Scientist: What surface does this nanobody cover on its target, the DUF2249 domain-containing protein from Roseateles?

Colleague: It covers a helix bearing two phenylalanines, the neighbouring strands and nearby loops. All the structures and binding outcomes we discuss are computed predictions, not measurements.

Scientist: Here is the target: MAELCLQGLDDCAAHERLLARFDALPLGHSLDLLAADDPQPLFFQLASARPGQFDWRYLEQGPTLWRVRLLRLAEAPPRPCQESCPCSLRGDR

And the starting nanobody: DVQLQESGGGSVQAGGSLTLSCTASGLISSFYLMGWYRQAPGKERELIATINSDGQTLYKDSVQGRFIITRDNTGDNTKSTVTLQMNRLKPEDTAVYYCNTYDYARRKETWGQGTRVTVSS

A model of the two together, with the target as the first chain:
């Protein structure tokens, strides 16, 4: 089972790693995200970058362990290429 | 072909409520994640609420506790209706609201045409 541990990663690193792992995930395969807190901000970032391409299911909802199963449903044309991680967690958009 | 039809937009005073609906037609078992986006004038479109195939919901912080997304797949598997109940509306909620899904069977992202919500103080 593929897992990605988010503990210890800042928001930009977590987003970057999640996107890279998701893009490498074969159709119909899953990646489990493990975190100490609700990883909900990453959901919104991924949904913005890869709209509709995945399902996001909470398997554990705290209080000390959060586990989300991220399922790759299909490929869509990628969004226009970006050369670096957009640290868009500032909330100004 | 999958089609999304949005309805329920309109004008309300701050503090009021509106209910938006989005009806998806097509093979519903291929619609896993459905969601609402909004675009305010001069702003980028933002995802504000989603519901997955298990009925789990996620909300952007700006709408958490005020908006409620629900999904009804009752009947045959050719229709799904997603509803966004918007309560305690603020002028900042003024936007065109779009629903969105990905049609897994056709590998195609699908958007509605949008419904305008205006909240006046």
């Amino acid at each position: 089972m593929a897992e990605l541990c988010l503990q210890g990663l800042d928001d930009c690193a977590a987003h970057e790693r999640l996107l890279a792992r998701f893009d490498a995930l074969p159709l119909g395969h899953s990646l489990d995200l493990l975190a100490a807190d609700d990883p909900q901000p990453l959901f919104f970032q991924l949904a913005s970058a890869r709209p509709g391409q995945f399902d996001w299911r909470y398997l554990e909802q705290g209080p000390t362990l959060w586990r989300v199963r991220l399922l790759r449903l299909a490929e869509a044309p990628p969004r226009p290429c970006q050369e670096s991680c957009p640290c868009s967690l500032r909330g100004d958009r | 072909d999958v089609q999304l039809q949005e309805s329920g937009g309109g004008s309300v005073q701050a503090g009021g409520s509106l209910t938006l609906s989005c009806t998806a037609s097509g093979l519903i078992s291929s619609f896993y994640l459905m969601g609402w986006y909004r675009q305010a004038p001069g702003k980028e479109r933002e995802l504000i609420a989603t519901i997955n195939s298990d009925g789990q919901t996620l909300y952007k912080d700006s709408v958490q506790g005020r908006f409620i997304i629900t999904r009804d797949n009752t009947g045959d598997n050719t229709k799904s209706t997603v509803t966004l109940q918007m309560n305690r509306l603020k002028p900042e909620d003024t936007a065109v609201y779009y629903c969105n899904t990905y049609d897994y069977a056709r590998r195609k992202e699908t958007w509605g045409q949008g419904t305008r919500v205006t909240v006046s103080s």

Numbering is sequential along each chain, with no antibody scheme. The first candidate changes binder leucine 58 to asparagine and tyrosine 104 to tryptophan. Leu58, in the CDR2 loop, touches target Gln40, Phe43, Phe44, Trp56 and Tyr58; Tyr104, in CDR3, touches target Leu27 and Leu73. Does the modelled complex tighten or loosen?

Colleague: It loosens greatly, with no reliable placement of the binder. Polar asparagine probably suits that aromatic patch poorly, though either substitution could be responsible.

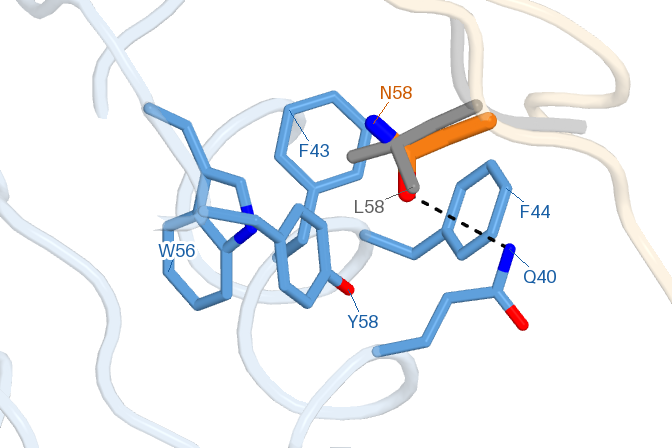
Leucine 58 to asparagine near target Phe43, Phe44 and Trp56, with the old side chain gray, the new orange and target residues blue. Each close-up shows one of several predicted models, with close polar atoms joined by dashes; the discussion ignores those that don't recur across predictions.

Scientist: Next come tyrosine 32 to arginine in CDR1 and tyrosine 59 to leucine in CDR2. Tyr32 rests against target Asp55 and Leu73, and Tyr59's backbone hydrogen-bonds to target Gln40. Gain, loss, or wash?

Colleague: A predicted loss. Arg32 keeps both neighbours and adds target Leu71, but Leu59 only grazes target Gln40 and Phe44. The missing hydrogen bond may matter, though neither substitution is isolated.

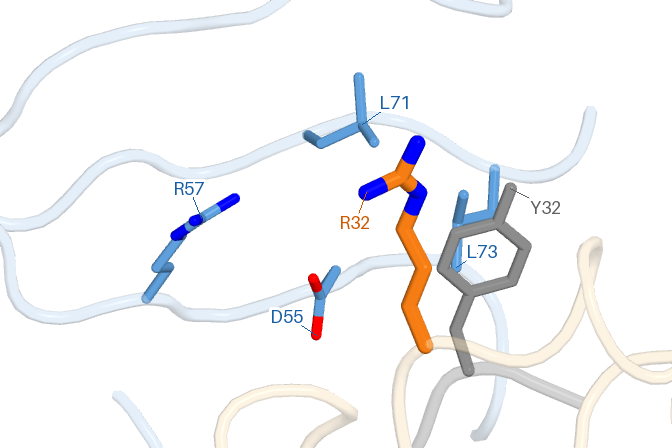
Tyrosine 32 to arginine beside target Asp55, Leu71 and Leu73.

Scientist: Take tyrosine 32 to glutamate, at that same contact with target Asp55 and Leu73, with arginine 107 to glycine in CDR3. Arg107 brushes target Ala74 and Glu75. Keep, cut, or indifferent?

Colleague: Cut; predicted binding worsens sharply, and no dependable arrangement emerges. Glutamate might repel target Asp55, while glycine could make CDR3 too flexible.

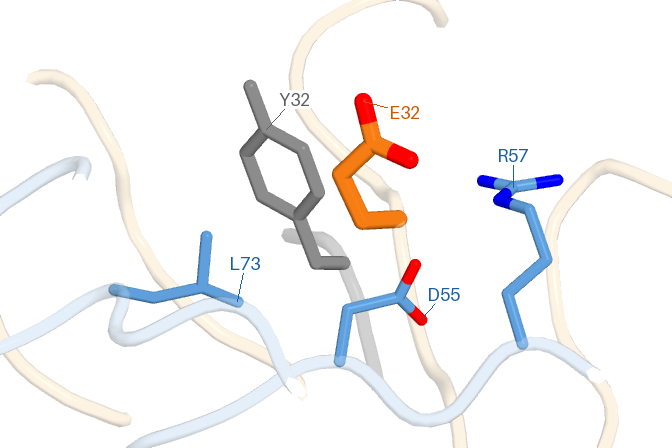
Tyrosine 32 to glutamate near target Asp55, Arg57 and Leu73.

Scientist: Binder Leu33, in CDR1, touches target Phe43, and binder Leu58 occupies the aromatic patch. Would leucine 33 to tryptophan with leucine 58 to tyrosine hurt how the binder sticks?

Colleague: Yes, it's predicted to hurt badly. The binder's position becomes uncertain, perhaps because two bulky aromatic side chains crowd target Phe43.

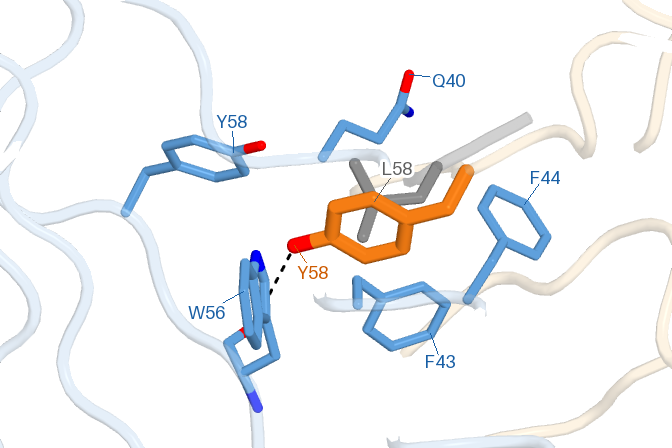
Leucine 58 to tyrosine among target Phe43, Phe44 and Trp56.

Scientist: Now consider leucine 33 to arginine, at the contact with target Phe43, with aspartate 54 to glutamate in CDR2. Asp54 forms a salt bridge with target Arg57. Is the modelled complex tighter or looser?

Colleague: Tighter, and this becomes the current lead. Arg33 still lies against target Phe43, adding a salt bridge to target Asp55 and a hydrogen bond to the backbone of target Trp56. Glu54 preserves the Arg57 bridge. Binder Phe31 and Gln64 now reach target Asp55 and Gln40 respectively, while binder Tyr32 loses its contacts and Asn52 its bond to target Trp56. Arginine plausibly fits by combining a greasy stem with a polar tip, but this pair alone cannot assign credit.

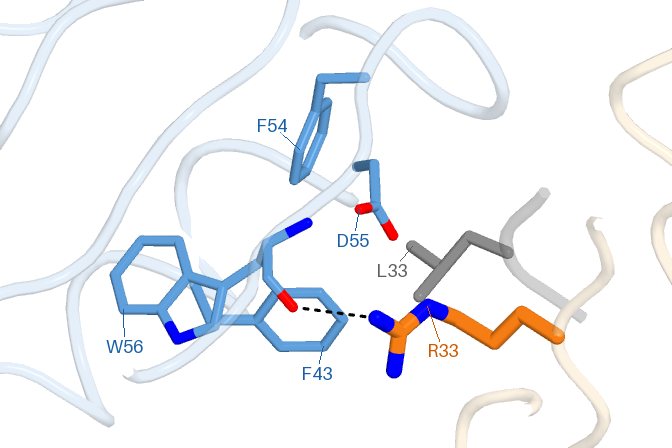
Leucine 33 to arginine beside target Phe43, Asp55 and Trp56.

Scientist: On that lead, what about methionine 34 to glutamate in CDR1 with arginine 107 to leucine? Met34 has no lasting target contact, and Arg107 skims target Leu73. Gain, loss, or wash?

Colleague: A large predicted loss, although Leu107 meets target Ala74 and binder Asn52 regains its bond. Glu34 makes no stable contact. That position usually faces a nanobody's core, so a buried charge may be the problem.

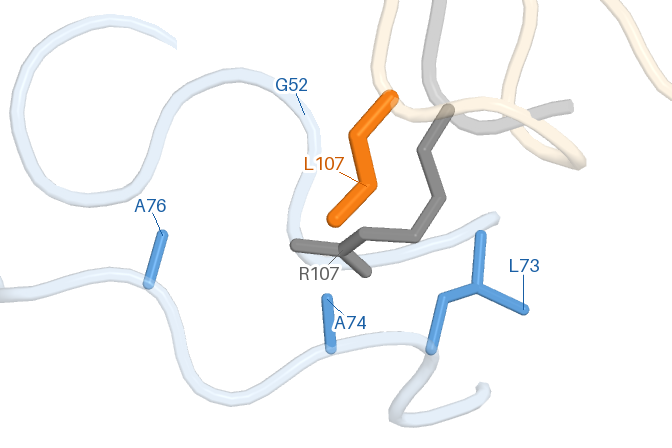
Arginine 107 to leucine near target Leu73 and Ala74.

Scientist: Give me a call on arginine 106 to threonine, at a CDR3 position with no persistent target contact. Keep, cut, or indifferent?

Colleague: Cut; computed binding is far worse. Thr106 doesn't engage the target either, so the contacts leave this unexplained.

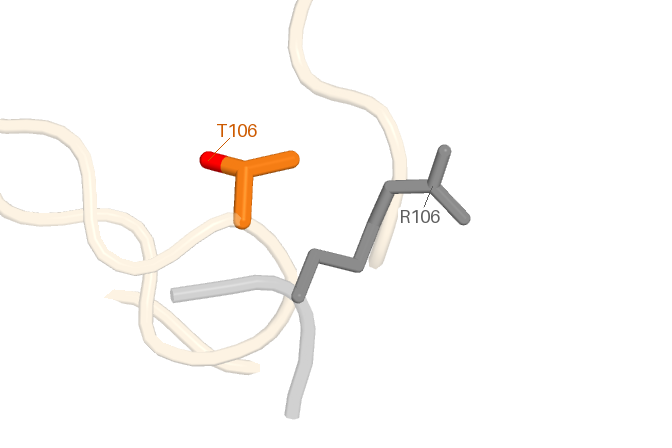
Arginine 106 to threonine, with no target residue close enough to draw.

Scientist: In the current lead, Tyr104 touches target Leu73 and hydrogen-bonds to the backbone of target Phe54. Would tyrosine 104 to arginine hurt?

Colleague: Yes, the predicted damage is large. Arg104 still touches Leu73, as binder Tyr102 now does, but the hydrogen bond disappears. Binder Phe31 and Gln64 also lose target Asp55 and Gln40. Tyrosine's rigid ring probably positions a bond that flexible arginine doesn't reproduce.

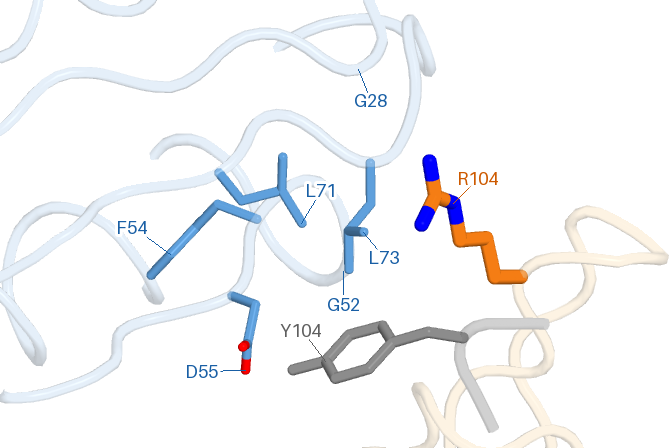
Tyrosine 104 to arginine near target Phe54, Asp55 and Leu73.

Scientist: Another candidate pairs leucine 58 to phenylalanine, in the aromatic patch, with tyrosine 102 to glutamate in CDR3. Tyr102 lies against target Gly52. Does the modelled complex tighten or loosen?

Colleague: It loosens greatly, leaving no trustworthy binding geometry. Phenylalanine may be too bulky, or glutamate may remove a useful flat surface.

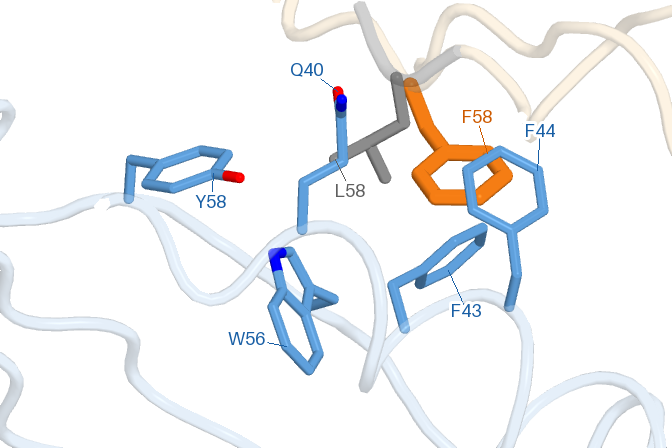
Leucine 58 to phenylalanine, overlaid on the earlier design's pose, near target Phe43, Phe44 and Trp56.

Scientist: Quick check on tyrosine 102 to tryptophan alone, at that contact with target Gly52: gain, loss, or wash?

Colleague: A predicted gain, so Trp102 joins Arg33 and Glu54 in the current lead. It still rests on Gly52, and since glycine leaves the backbone exposed, a broader ring may cover it better. The gain comes even though binder Arg33 loses its salt bridge to target Asp55.

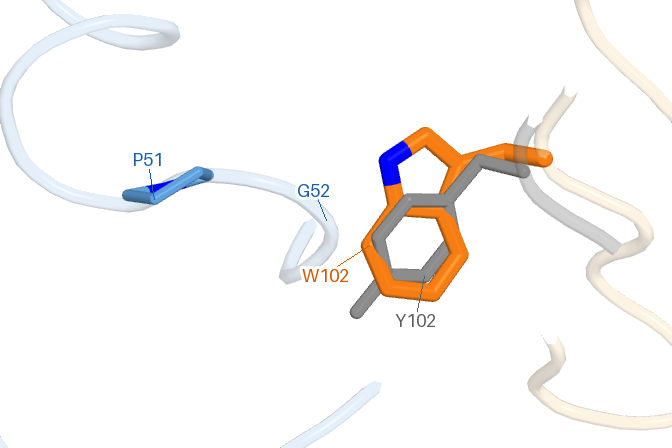
Tyrosine 102 to tryptophan beside target Pro51 and Gly52.

Scientist: How about arginine 33 to leucine with leucine 58 to isoleucine? Arg33 holds target Phe43 and the Trp56 backbone, and Leu58 has its usual patch. Keep, cut, or indifferent?

Colleague: Cut; predicted binding worsens. The binder shifts, though Ile58 keeps the same neighbours. Leu33 touches target Phe43 but cannot make arginine's hydrogen bond. Binder Asn52 bonds to target Trp56 instead, while binder Phe31 and Gln64 lose contacts. I suspect position 33, but the substitutions are confounded.

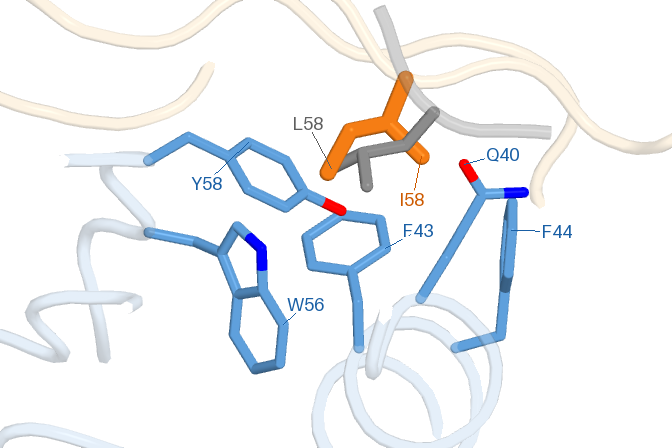
Leucine 58 to isoleucine among target Phe43, Phe44 and Trp56.

Scientist: Would arginine 33 to leucine hurt by itself, at those same contacts with target Phe43 and Trp56?

Colleague: Yes, it's predicted to hurt severely. Leu33 touches target Phe43, Phe54 and Asp55, and binder Asn52 again takes over the Trp56 bond. However, binder Phe31 loses target Asp55 and Leu73, and binder Gln64 loses target Gln40. This isolates arginine's value, and suggests its bond to the backbone helps seat the wider interface. It also suggests isoleucine isn't the previous candidate's main trouble.

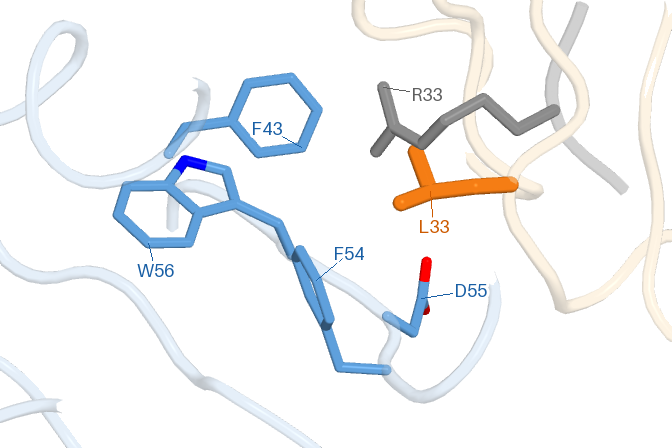
Arginine 33 to leucine beside target Phe43, Phe54, Asp55 and Trp56.

Scientist: Next is arginine 33 to glycine at that site, with serine 53 to tyrosine in CDR2. Ser53 just grazes target Arg57. Tighter or looser in the model?

Colleague: Much looser, with no convincing placement on the target. Glycine removes the side chain that reaches target Phe43 and Trp56, and tyrosine may add crowding near Arg57.

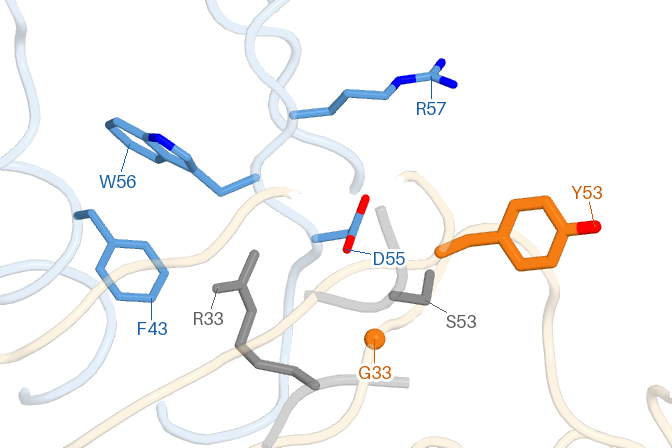
Arginine 33 to glycine and serine 53 to tyrosine near target Phe43, Trp56 and Arg57.

Scientist: Consider arginine 33 to threonine with tyrosine 104 to arginine. The old residues bond to the target backbone at Trp56 and Phe54 respectively. Gain, loss, or wash?

Colleague: A heavy predicted loss. The binder shifts, Thr33 hydrogen-bonds to target Asp55, and Arg104 finds no stable partner. Binder Asn52 and Glu109 gain contacts while Phe31 and Gln64 lose them. The new contacts apparently cannot replace both original anchors.

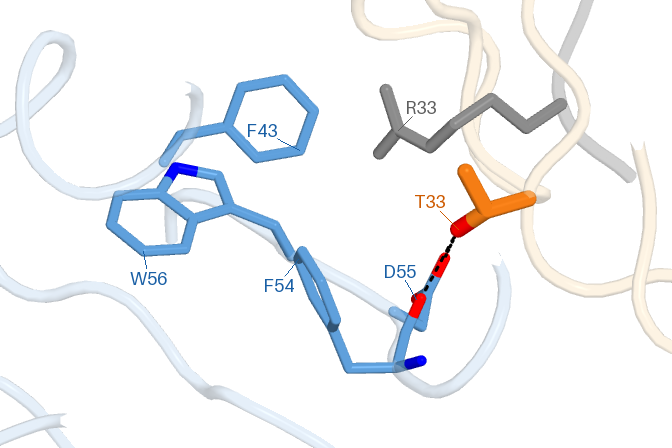
Arginine 33 to threonine near target Phe43, Asp55 and Trp56.

Scientist: Binder Leu58 still sits among target Gln40, Phe43, Phe44, Trp56 and Tyr58. Give me a call on leucine 58 to tyrosine by itself: keep, cut, or indifferent?

Colleague: Cut; predicted binding is far worse, and the binder has no well-defined position from which to read contacts. With no second substitution to share the blame, tyrosine alone is enough to do the damage. The patch probably has room for a compact, branched side chain but not for a long ring with a polar tip.

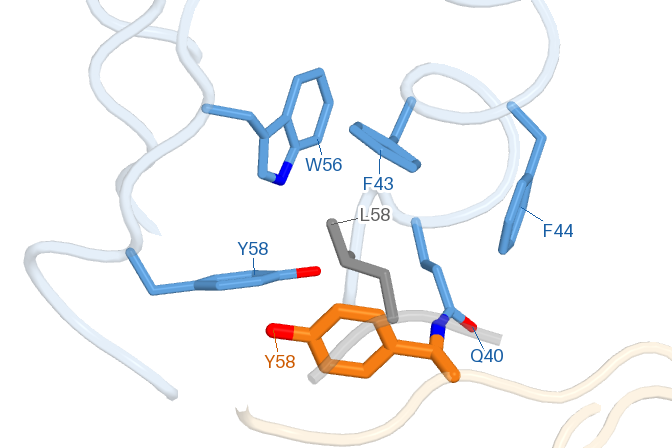
Leucine 58 to tyrosine among target Gln40, Phe43, Phe44, Trp56 and Tyr58.

Scientist: And tyrosine 104 to arginine alone, now with Trp102 present? Tyr104 still holds target Phe54 and Leu73. Would that hurt how the binder sticks?

Colleague: Yes, expected binding falls steeply. Arg104 has no lasting contact, and binder Phe31 and Gln64 again lose partners. Binder Asn52 reaches target Trp56 and binder Gln56 reaches target Arg57, but that seems a poor exchange for tyrosine's ring and hydrogen bond.

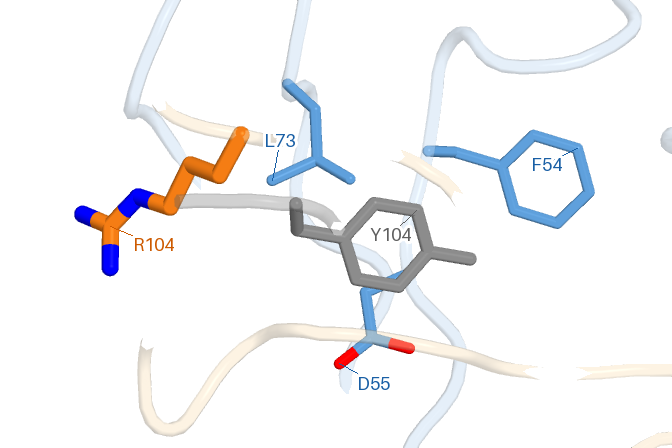
Tyrosine 104 to arginine beside target Phe54, Asp55 and Leu73.

Scientist: Binder Phe31, in CDR1, nestles against target Asp55, Leu71 and Leu73. In the model, does phenylalanine 31 to tyrosine tighten or loosen the complex?

Colleague: It loosens the modelled complex, so the current lead keeps phenylalanine. Tyr31 retains target Leu73 but gives up Asp55 and Leu71. The only chemical difference is a hydroxyl, which may be awkward to bury beside the leucines and so push the ring out of place.

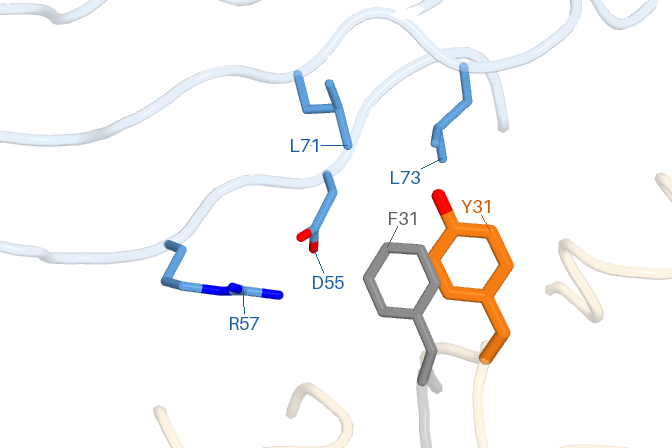
Phenylalanine 31 to tyrosine near target Asp55, Leu71 and Leu73.

Scientist: Which design comes out best overall?

Colleague: The one carrying leucine 33 to arginine, aspartate 54 to glutamate and tyrosine 102 to tryptophan. It is predicted to bind far better than the starting nanobody, and its interface is modelled with confidence. Its sequence is: DVQLQESGGGSVQAGGSLTLSCTASGLISSFYRMGWYRQAPGKERELIATINSEGQTLYKDSVQGRFIITRDNTGDNTKSTVTLQMNRLKPEDTAVYYCNTWDYARRKETWGQGTRVTVSS

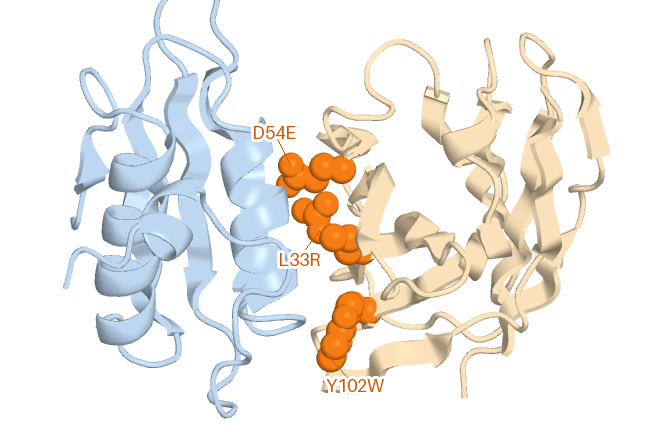
The whole final complex, with the target pale blue, the binder pale orange and the side chains that differ from the start as orange spheres.

Scientist: So what does this target want from a binder?

Colleague: The predictions favor a compact, greasy side chain at binder position 58, against the aromatic patch around target Phe43 and Phe44. Leucine suits it, and isoleucine may be tolerated. They also favor two side chains that combine close packing with a hydrogen bond to the target's backbone: arginine at 33, reaching target Trp56, and tyrosine at 104, reaching target Phe54. Around those, they prefer tryptophan at 102 over target Gly52, and phenylalanine at 31 against target Leu71 and Leu73. Either acidic residue at binder position 54 bridges to target Arg57, and glutamate's own contribution is never isolated.

The predictions argue against tyrosine at binder position 58 or 31, leucine at 33 and arginine at 104. Asparagine or phenylalanine at 58, small residues or tryptophan at 33, and glutamate at 32, 34 or 102 also look risky, though each appears only alongside another substitution. Finally, avoid assuming that a residue away from the target is free to change: binder Arg106 makes no lasting contact, yet replacing it with threonine carries a large predicted cost.